User: The target is coenzyme PQQ synthesis protein D (PqqD) from Intrasporangiaceae, and the binder is a nanobody.

Target sequence: MTVYRIPKGVAFVVPDGEPDPPGVVFLMHVPDGLPQVLQNSAAWIWLSAVEGEPDVADAVAHLVGRAKHEVAADVEVFLADLVGRGLLEEEPSVP

Starting nanobody: QVQLVESGGGLVQPGRSLRLSCAASGYSLSLFDLAWYRQAPGKQRELVASITYEGGANYADSVKGRFTISRDNGKNTVYLQMNSLKPEDTAVYYCNVTDTGYWGQGTQVTVSS

In silico complex, binder last:
């Protein structure tokens, strides 16, 4: 089980009036980064990960209206992209 | 690393057609909404067409009936078929992954006699 967290130095904002779950997240590497926006599926993947969902792919599958097996590979690839961009951080498993 | 690479631009005469492609690498497009924008010299970048991850398409009024956006998730590619091209369609065309905010570098389309 992979656990994710918000990296130190990343700030986020969810605009007022967003539904639950939100469909928009603004992210920034503080203090000098440019704002980045994640929307819809990308926002859902990031939010599920940082909120500690035990199975991010399953949670996202429900939100997009697909079976988990249809989206799991795509979700995993995008989570890896977020880690590579410094917008998400993997925590090591407990030894 | 994520890349979006547009292709298919060029110089064509009015009334002709072009098909633009945008191929993604580094992650899958299948869960994301996609769009084509264009920017003519001295003008703001404007939305041309968008397509949801479910396949629903939307178009700017200036291109309805002439342009068609499509996606092929198996090839990780979004397309813009541009028919009946006019000089007013001259611009740099950019693909965009709406959900992630990634942009391609653009491909030039020039419609001139």
């Amino acid at each position: 089980m992979t656990v994710y967290r918000i990296p130190k130095g990343v700030a986020f904002v969810v605009p007022d009036g967003e539904p639950d779950p939100p469909g928009v997240v603004f992210l920034m590497h503080v203090p000098d980064g440019l704002p980045q926006v994640l929307q819809n599926s990308a926002a859902w993947i990031w939010l599920s990960a940082v909120e500690g969902e035990p199975d991010v792919a399953d949670a996202v599958a429900h939100l997009v209206g697909r079976a988990k097996h249809e989206v799991a590979a795509d979700v995993e690839v995008f989570l890896a992209d977020l880690v590579g961009r410094g917008l998400l951080e993997e925590e090591p498993s407990v030894p | 690393q994520v890349q979006l690479v547009e292709s298919g631009g060029g110089l064509v005469q009015p009334g002709r057609s072009l098909r633009l492609s945008c191929a993604a690498s580094g992650y899958s497009l299948s869960l994301f909404d996609l769009a084509w924008y264009r920017q003519a010299p001295g003008k703001q970048r404007e939305l041309v067409a968008s397509i949801t991850y479910e396949g629903g398409a939307n178009y700017a009024d200036s291109v309805k009936g002439r342009f068609t956006i499509s996606r092929d998730n198996g090839k990780n590619t979004v397309y813009l078929q541009m028919n009946s091209l006019k000089p007013e369609d001259t611009a740099v065309y950019y693909c965009n992954v709406t959900d992630t905010g990634y942009w391609g570098q653009g491909t030039q389309v020039t419609v001139s006699s």

Where is the site?

Model: It spans a target strand carrying Gln39, helices bearing Ser41, Ala42, Val64, Asp74, Phe78, Asp81 and Arg85, and loop residues such as Arg66. Numbering is sequential along each chain, with no antibody scheme. All structures and outcomes here are computed rather than measured, and may be mistaken.

User: The baseline is the best design so far, initially the starting nanobody. Its Thr98, in CDR3, makes a backbone hydrogen bond to target Gln39. Would you expect T98I to destabilise the complex?

Model: Yes, the complex is likely destabilised. Ile98 only grazes target Gln39, the nanobody shifts, and its Ser28 and Ser30 side chains lose their bonds to target Asp74. The cost may come from that wider rearrangement.

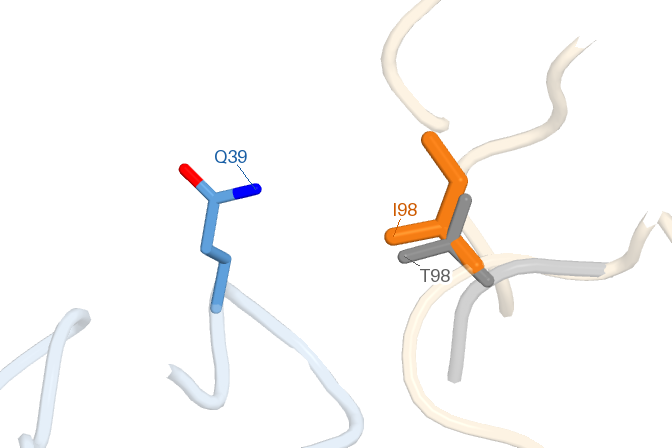
T98I near target Gln39, with the old binder laid onto the new pose, the old side chain gray, the new one orange and the target blue. Throughout, dashed lines are the polar contacts of just the one model drawn; some don't hold up in repeat predictions, and the text doesn't count them.

User: Binder Ser30, in CDR1, hydrogen-bonds to target Asp74. Rank S30L/T98I against the baseline: which is predicted to bind more strongly?

Model: The baseline is predicted to bind more strongly. Leu30 rests against target Arg66, but Ile98 again hardly reaches target Gln39 and the pose moves. The new packing apparently cannot repay the lost hydrogen bonds.

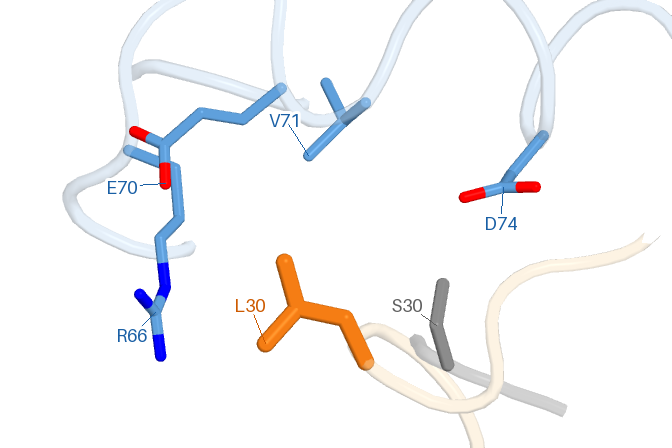
S30L with target Arg66, Glu70, Val71 and Asp74.

User: In CDR3, Asp99 pairs backbones with target Gln39 and bonds to the backbone of target Ser41. Is the D99H mutant predicted to bind more weakly than the baseline, or more strongly?

Model: Much more weakly, according to the predictions. His99 contacts target Val37, Leu38, Gln39 and Arg85, but both original bonds are gone. The bulkier ring may fit poorly where aspartate sits close to the target's backbone.

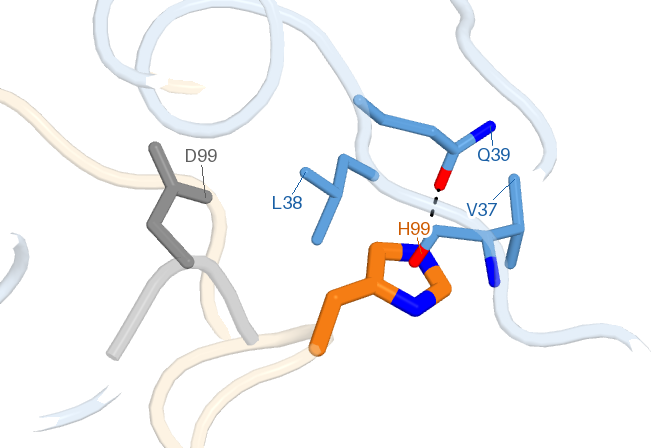
D99H with target Val37, Leu38 and Gln39, the old binder overlaid on the new pose.

User: Phe32 in CDR1 lies against target Ser41, Ala42 and Phe78. Would S30L/F32L, which also removes the serine bonded to target Asp74, be expected to outcompete the baseline?

Model: No, plausibly it would lose by a wide margin. No reliable pose emerges, so there are no contacts to interpret. Perhaps losing a hydrogen bond and an aromatic ring together leaves too little to anchor CDR1.

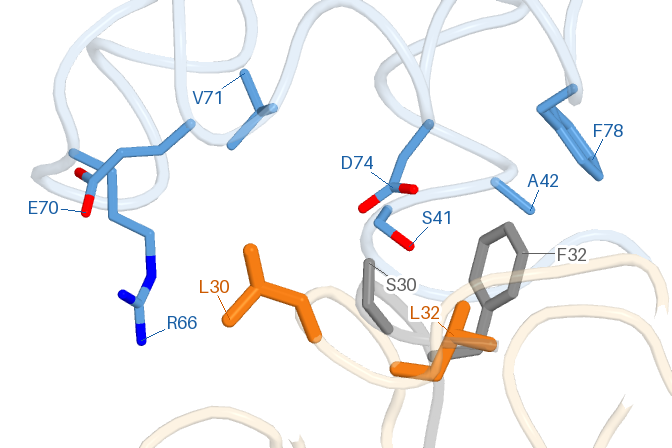
S30L/F32L with target residues including Ala42, Asp74 and Phe78.

User: Gly26 in CDR1 brushes target Val77, while Tyr53 in CDR2 touches target Val64 and Arg66 and bonds to the Val64 backbone. What's the verdict on G26R/Y53G?

Model: Very unfavourable, with far weaker predicted binding. The nanobody's placement becomes uncertain. Glycine cannot supply tyrosine's packing and arginine could crowd its loop, but their shares of the loss cannot be separated.

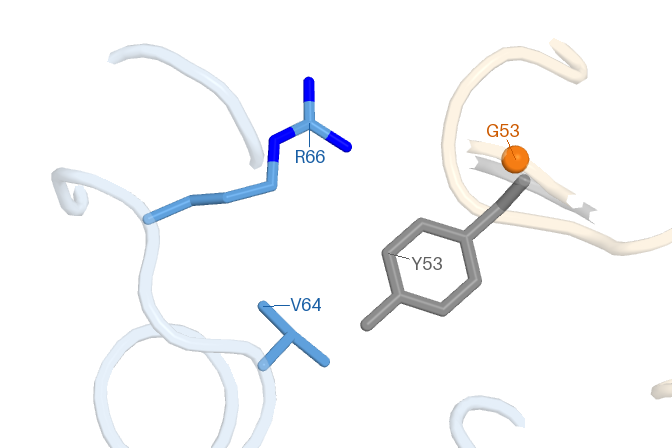
Y53G with target Val64 and Arg66.

User: Thr100 in CDR3 touches target Phe78, and binder Ser30 still bonds to target Asp74. Would you expect S30L/T100F to destabilise the complex?

Model: Yes, it is likely less stable. Phe100 meets only target Phe78, as threonine does, while Leu30 skims the surface and binder Tyr53 loses its hydrogen bond. Here the ring seems to add too little to cover those losses.

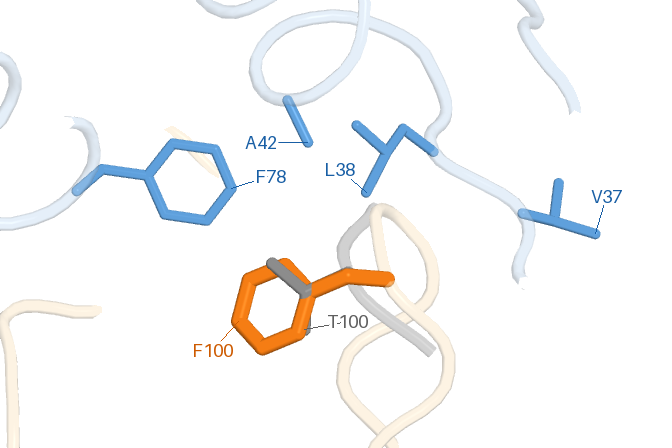
T100F with target Val37, Leu38, Ala42 and Phe78.

User: S30L/D99R changes the residues bonded to target Asp74, Gln39 and Ser41. How does it rank against the baseline?

Model: The baseline appears far stronger in the predictions. The mutant has no dependable pose. Along with the histidine result, this suggests that large side chains suit binder position 99 poorly, although S30L may contribute.

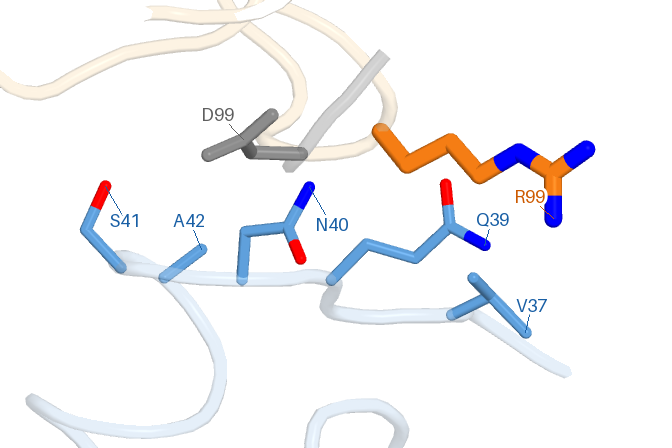
D99R with target Val37, Gln39, Asn40, Ser41 and Ala42.

User: Tyr102 in CDR3 hydrogen-bonds to target Asp81 and Arg85. Is D99A/Y102H, which also replaces the partner of target Gln39, expected to bind more weakly or more strongly?

Model: Probably neither; the two are predicted to be roughly equal, so the baseline stays. In a shifted pose, the Ala99 backbone bonds to target Arg85 and His102 keeps a bond to target Asp81. Aspartate thus seems dispensable in this pairing, perhaps because a small replacement lets the loop resettle.

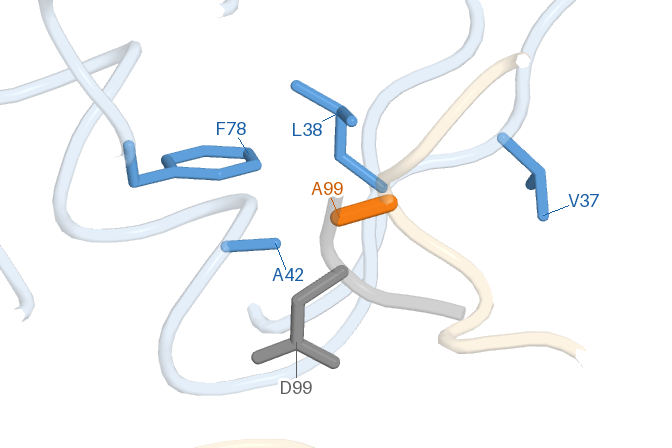
D99A with target Val37, Leu38, Ala42 and Phe78, the old binder overlaid on the new pose.

User: Ser28 in CDR1 bonds to target Asp74, and binder Phe32 sits against target Ser41, Ala42 and Phe78. Would you expect S28A/F32W to outcompete the baseline?

Model: No, it would plausibly lose heavily. Without a trustworthy pose, the reason is a guess: alanine removes a bonding hydroxyl, and tryptophan may be too large for the space.

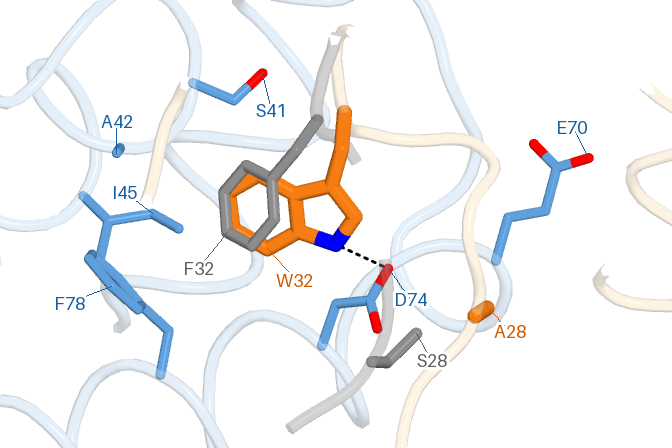
S28A/F32W with target residues including Ala42, Ile45, Asp74 and Phe78.

User: Binder Tyr53 bonds to target Val64, and binder Thr98 to target Gln39. What's the verdict on Y53F/T98P?

Model: Unfavourable, with weaker binding expected. The pose moves, putting Phe53 against target Asn40, Trp44 and Val64. Pro98 makes no lasting contact, and binder Asp99 loses its backbone pairing with target Gln39. Proline's rigid backbone may disturb that pairing, though the missing tyrosine hydroxyl could matter too.

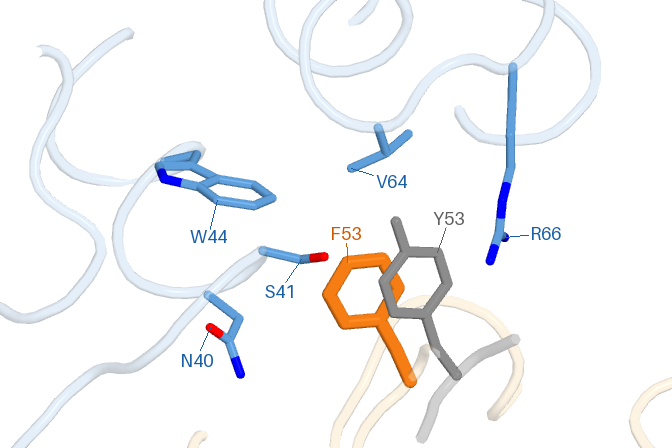
Y53F with target Asn40, Ser41, Trp44, Val64 and Arg66.

User: Binder Phe32 and Thr100 both touch target Phe78. Would you expect F32L/T100F to destabilise the complex?

Model: No, the complex is likely stabilised, and this mutant becomes the baseline. Leu32 stays on target Phe78, while Phe100 packs against target Ala42, Phe78 and Leu82 and bonds through its backbone to target Arg85. Binder Ser30 switches from target Asp74 to Arg66. The smaller leucine probably makes room for the CDR3 ring to cover this hydrophobic patch.

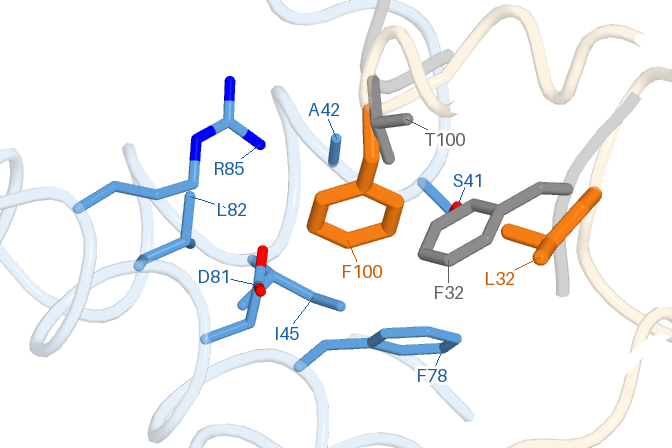
F32L/T100F with target residues including Ala42, Phe78, Leu82 and Arg85.

User: F100T takes that ring off target Ala42, Phe78 and Leu82 while keeping binder Leu32. Which is expected to bind more strongly, mutant or baseline?

Model: The baseline, by a large predicted margin. The mutant cannot be placed with confidence. This isolates Phe100 as important beside Leu32, presumably because leucine and threonine together leave the patch underfilled.

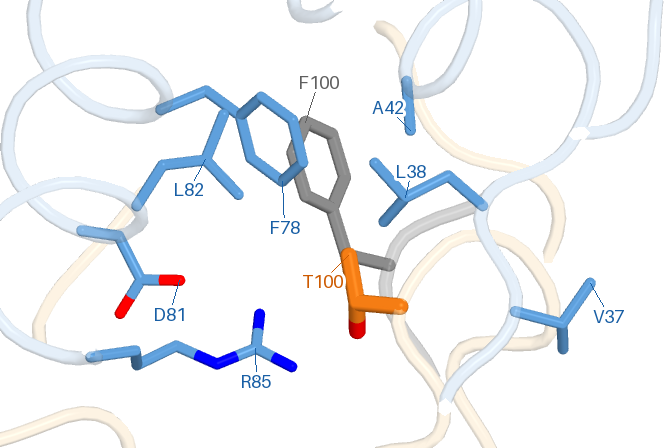
F100T with target residues including Ala42, Phe78, Leu82 and Arg85.

User: Binder Ser30 now hydrogen-bonds to target Arg66. With S30L, is predicted binding weaker than the baseline's, or stronger?

Model: It is predicted to be stronger, and the swap joins the baseline. Leu30 lies against target Arg66 and Glu70, whose side chains offer nonpolar stretches beneath their charged tips, and binder Ser28 regains its side-chain bond to target Asp74. Earlier mutants containing S30L all lose, so context seems decisive: here Ser30 has no bond to that aspartate left to give up.

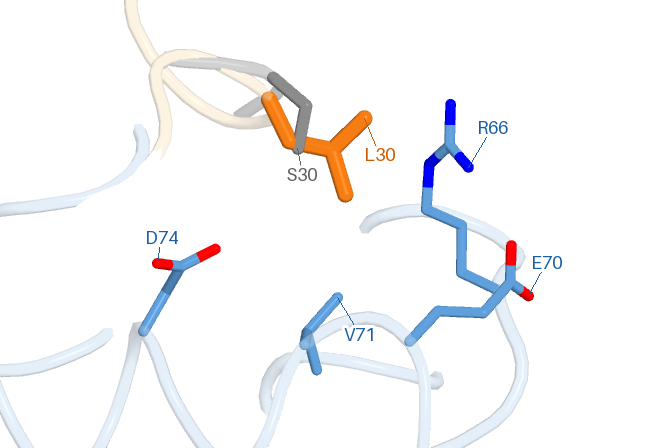
S30L with target Arg66, Glu70, Val71 and Asp74.

User: Gly56 in CDR2 has no consistent contact with the target. Is G56S expected to outcompete the baseline?

Model: Plausibly not; they look evenly matched, and glycine stays. Ser56 makes no steady contact either, so the position is probably too far from the interface for this swap to matter.

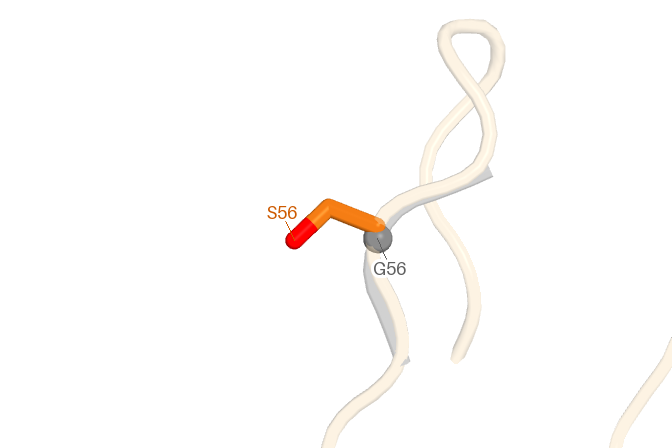
G56S, with no target residue near enough to draw.

User: Leu29 in CDR1 has no stable target contact, and binder Thr98 now only grazes target Gln39. What's the verdict on L29I/T98I?

Model: Favourable: predicted binding improves, and both swaps are carried forward. Ile98 packs against target Gln39, while Ile29 still lacks a steady partner. Unlike in the starting design, threonine has no hydrogen bond to lose, which may make isoleucine worthwhile. Ile29 could also help by shaping CDR1, so neither swap gets sole credit.

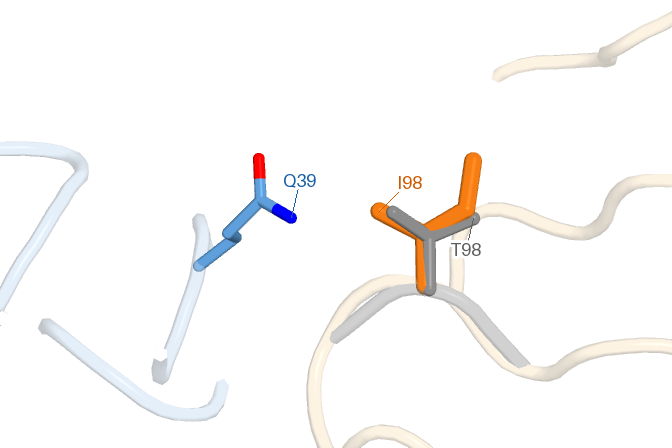
T98I beside target Gln39.

User: Tyr27 in CDR1 now rests on target Phe78. Would you expect Y27L to destabilise the complex?

Model: Yes, destabilisation is likely. Leu27 still touches target Phe78, but neighbouring binder Ser28 loses its backbone bond to target Asp74. The aromatic ring may help hold this stretch of CDR1 in position.

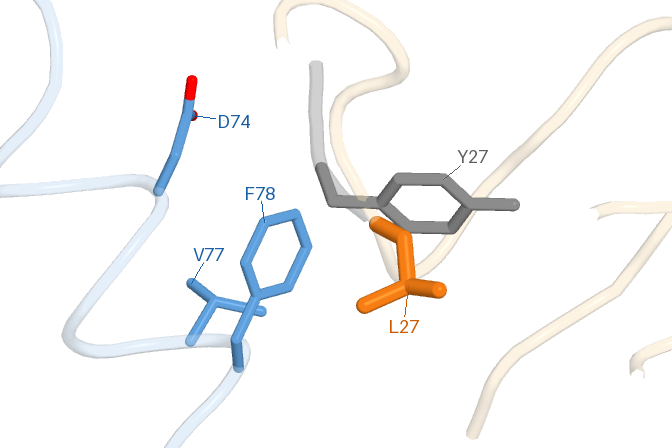
Y27L with target Asp74, Val77 and Phe78.

User: Binder Leu30 leans on target Arg66, and binder Tyr53 on target Val64. Rank L30Y/Y53M against the baseline: which is modelled as stronger?

Model: Neither; they look equivalent in the predictions, so the baseline stands. Tyr30 contacts target Arg66 and Val71 and hydrogen-bonds to target Asp74 and the Glu70 backbone. Met53 finds no lasting partner, and binder Asp99 loses a bond to target Ser41. Gains and losses may cancel.

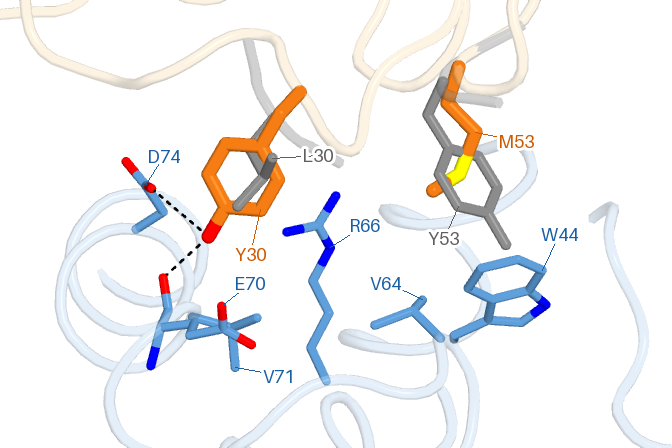
L30Y/Y53M with target residues including Val64, Arg66, Glu70 and Asp74.

User: Binder Phe100 covers target Ala42, Phe78 and Leu82. Is the F100L mutant predicted to bind more weakly or more strongly?

Model: Weaker binding is expected. Leu100 keeps the contacts with target Ala42, Phe78 and Arg85 but misses Leu82, and binder Ser28 loses its backbone bond to target Asp74. Binder Tyr27 picks up target Val77 and Asp81, apparently without compensating. Leucine seems too short to fill the patch.

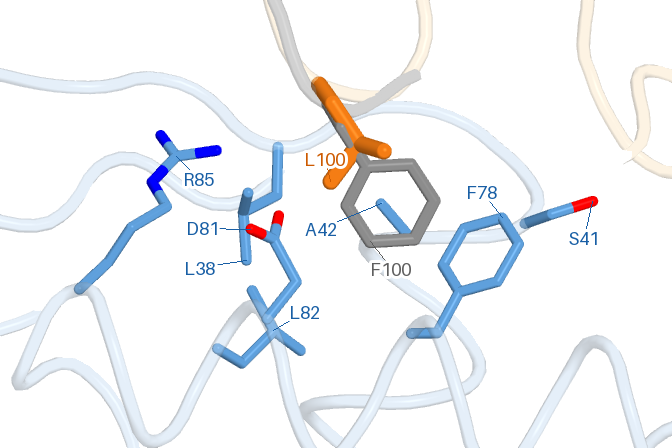
F100L with target residues including Ala42, Phe78, Leu82 and Arg85.

User: Which design comes out best overall?

Model: The one carrying L29I/S30L/F32L/T98I/T100F. It is predicted to bind far better than the starting nanobody, and its interface is modelled with confidence.

Final sequence: QVQLVESGGGLVQPGRSLRLSCAASGYSILLLDLAWYRQAPGKQRELVASITYEGGANYADSVKGRFTISRDNGKNTVYLQMNSLKPEDTAVYYCNVIDFGYWGQGTQVTVSS

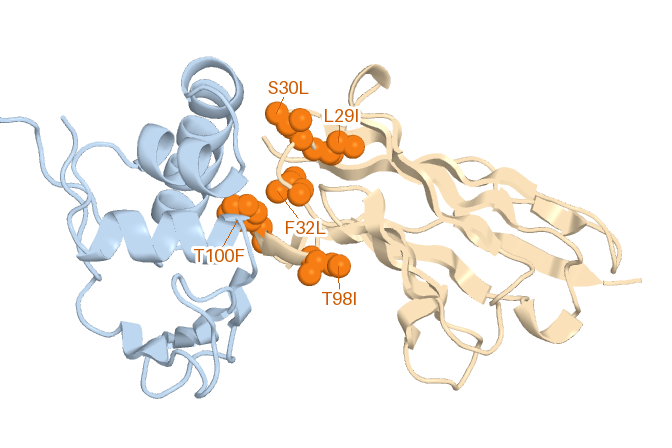
The final complex, with the target pale blue, the binder pale orange and the side chains that differ from the start as orange spheres.

User: What does this target want from a binder?

Model: The predictions favour a well-filled hydrophobic patch at target Ala42, Phe78 and Leu82. Phenylalanine at binder position 100 serves it best of those tried, with the smaller Leu32 beside it and aromatic Tyr27 also against target Phe78.

Around that patch, they favour nonpolar packing: binder Leu30 on target Arg66, Leu31 on target Val64 and Val71, Tyr53 on target Val64, and Ile98, introduced together with Ile29, on target Gln39. Hydrogen bonds complete the interface, from binder Ser28 to target Asp74, Asp33 to target Asn40, Asp99 to target Gln39 and Ser41, and Tyr102 to target Asp81.

In the binder, they disfavour shrinking Phe100, replacing Tyr27 with leucine, and putting bulky residues at 99. Trp32, Gly53 and Pro98 are suspect too, although each appears only with another swap. Above all, the predictions favour choosing neighbours together: Leu30, Leu32, Ile98 and Phe100 all appear in losing mutants, yet all belong to the best design.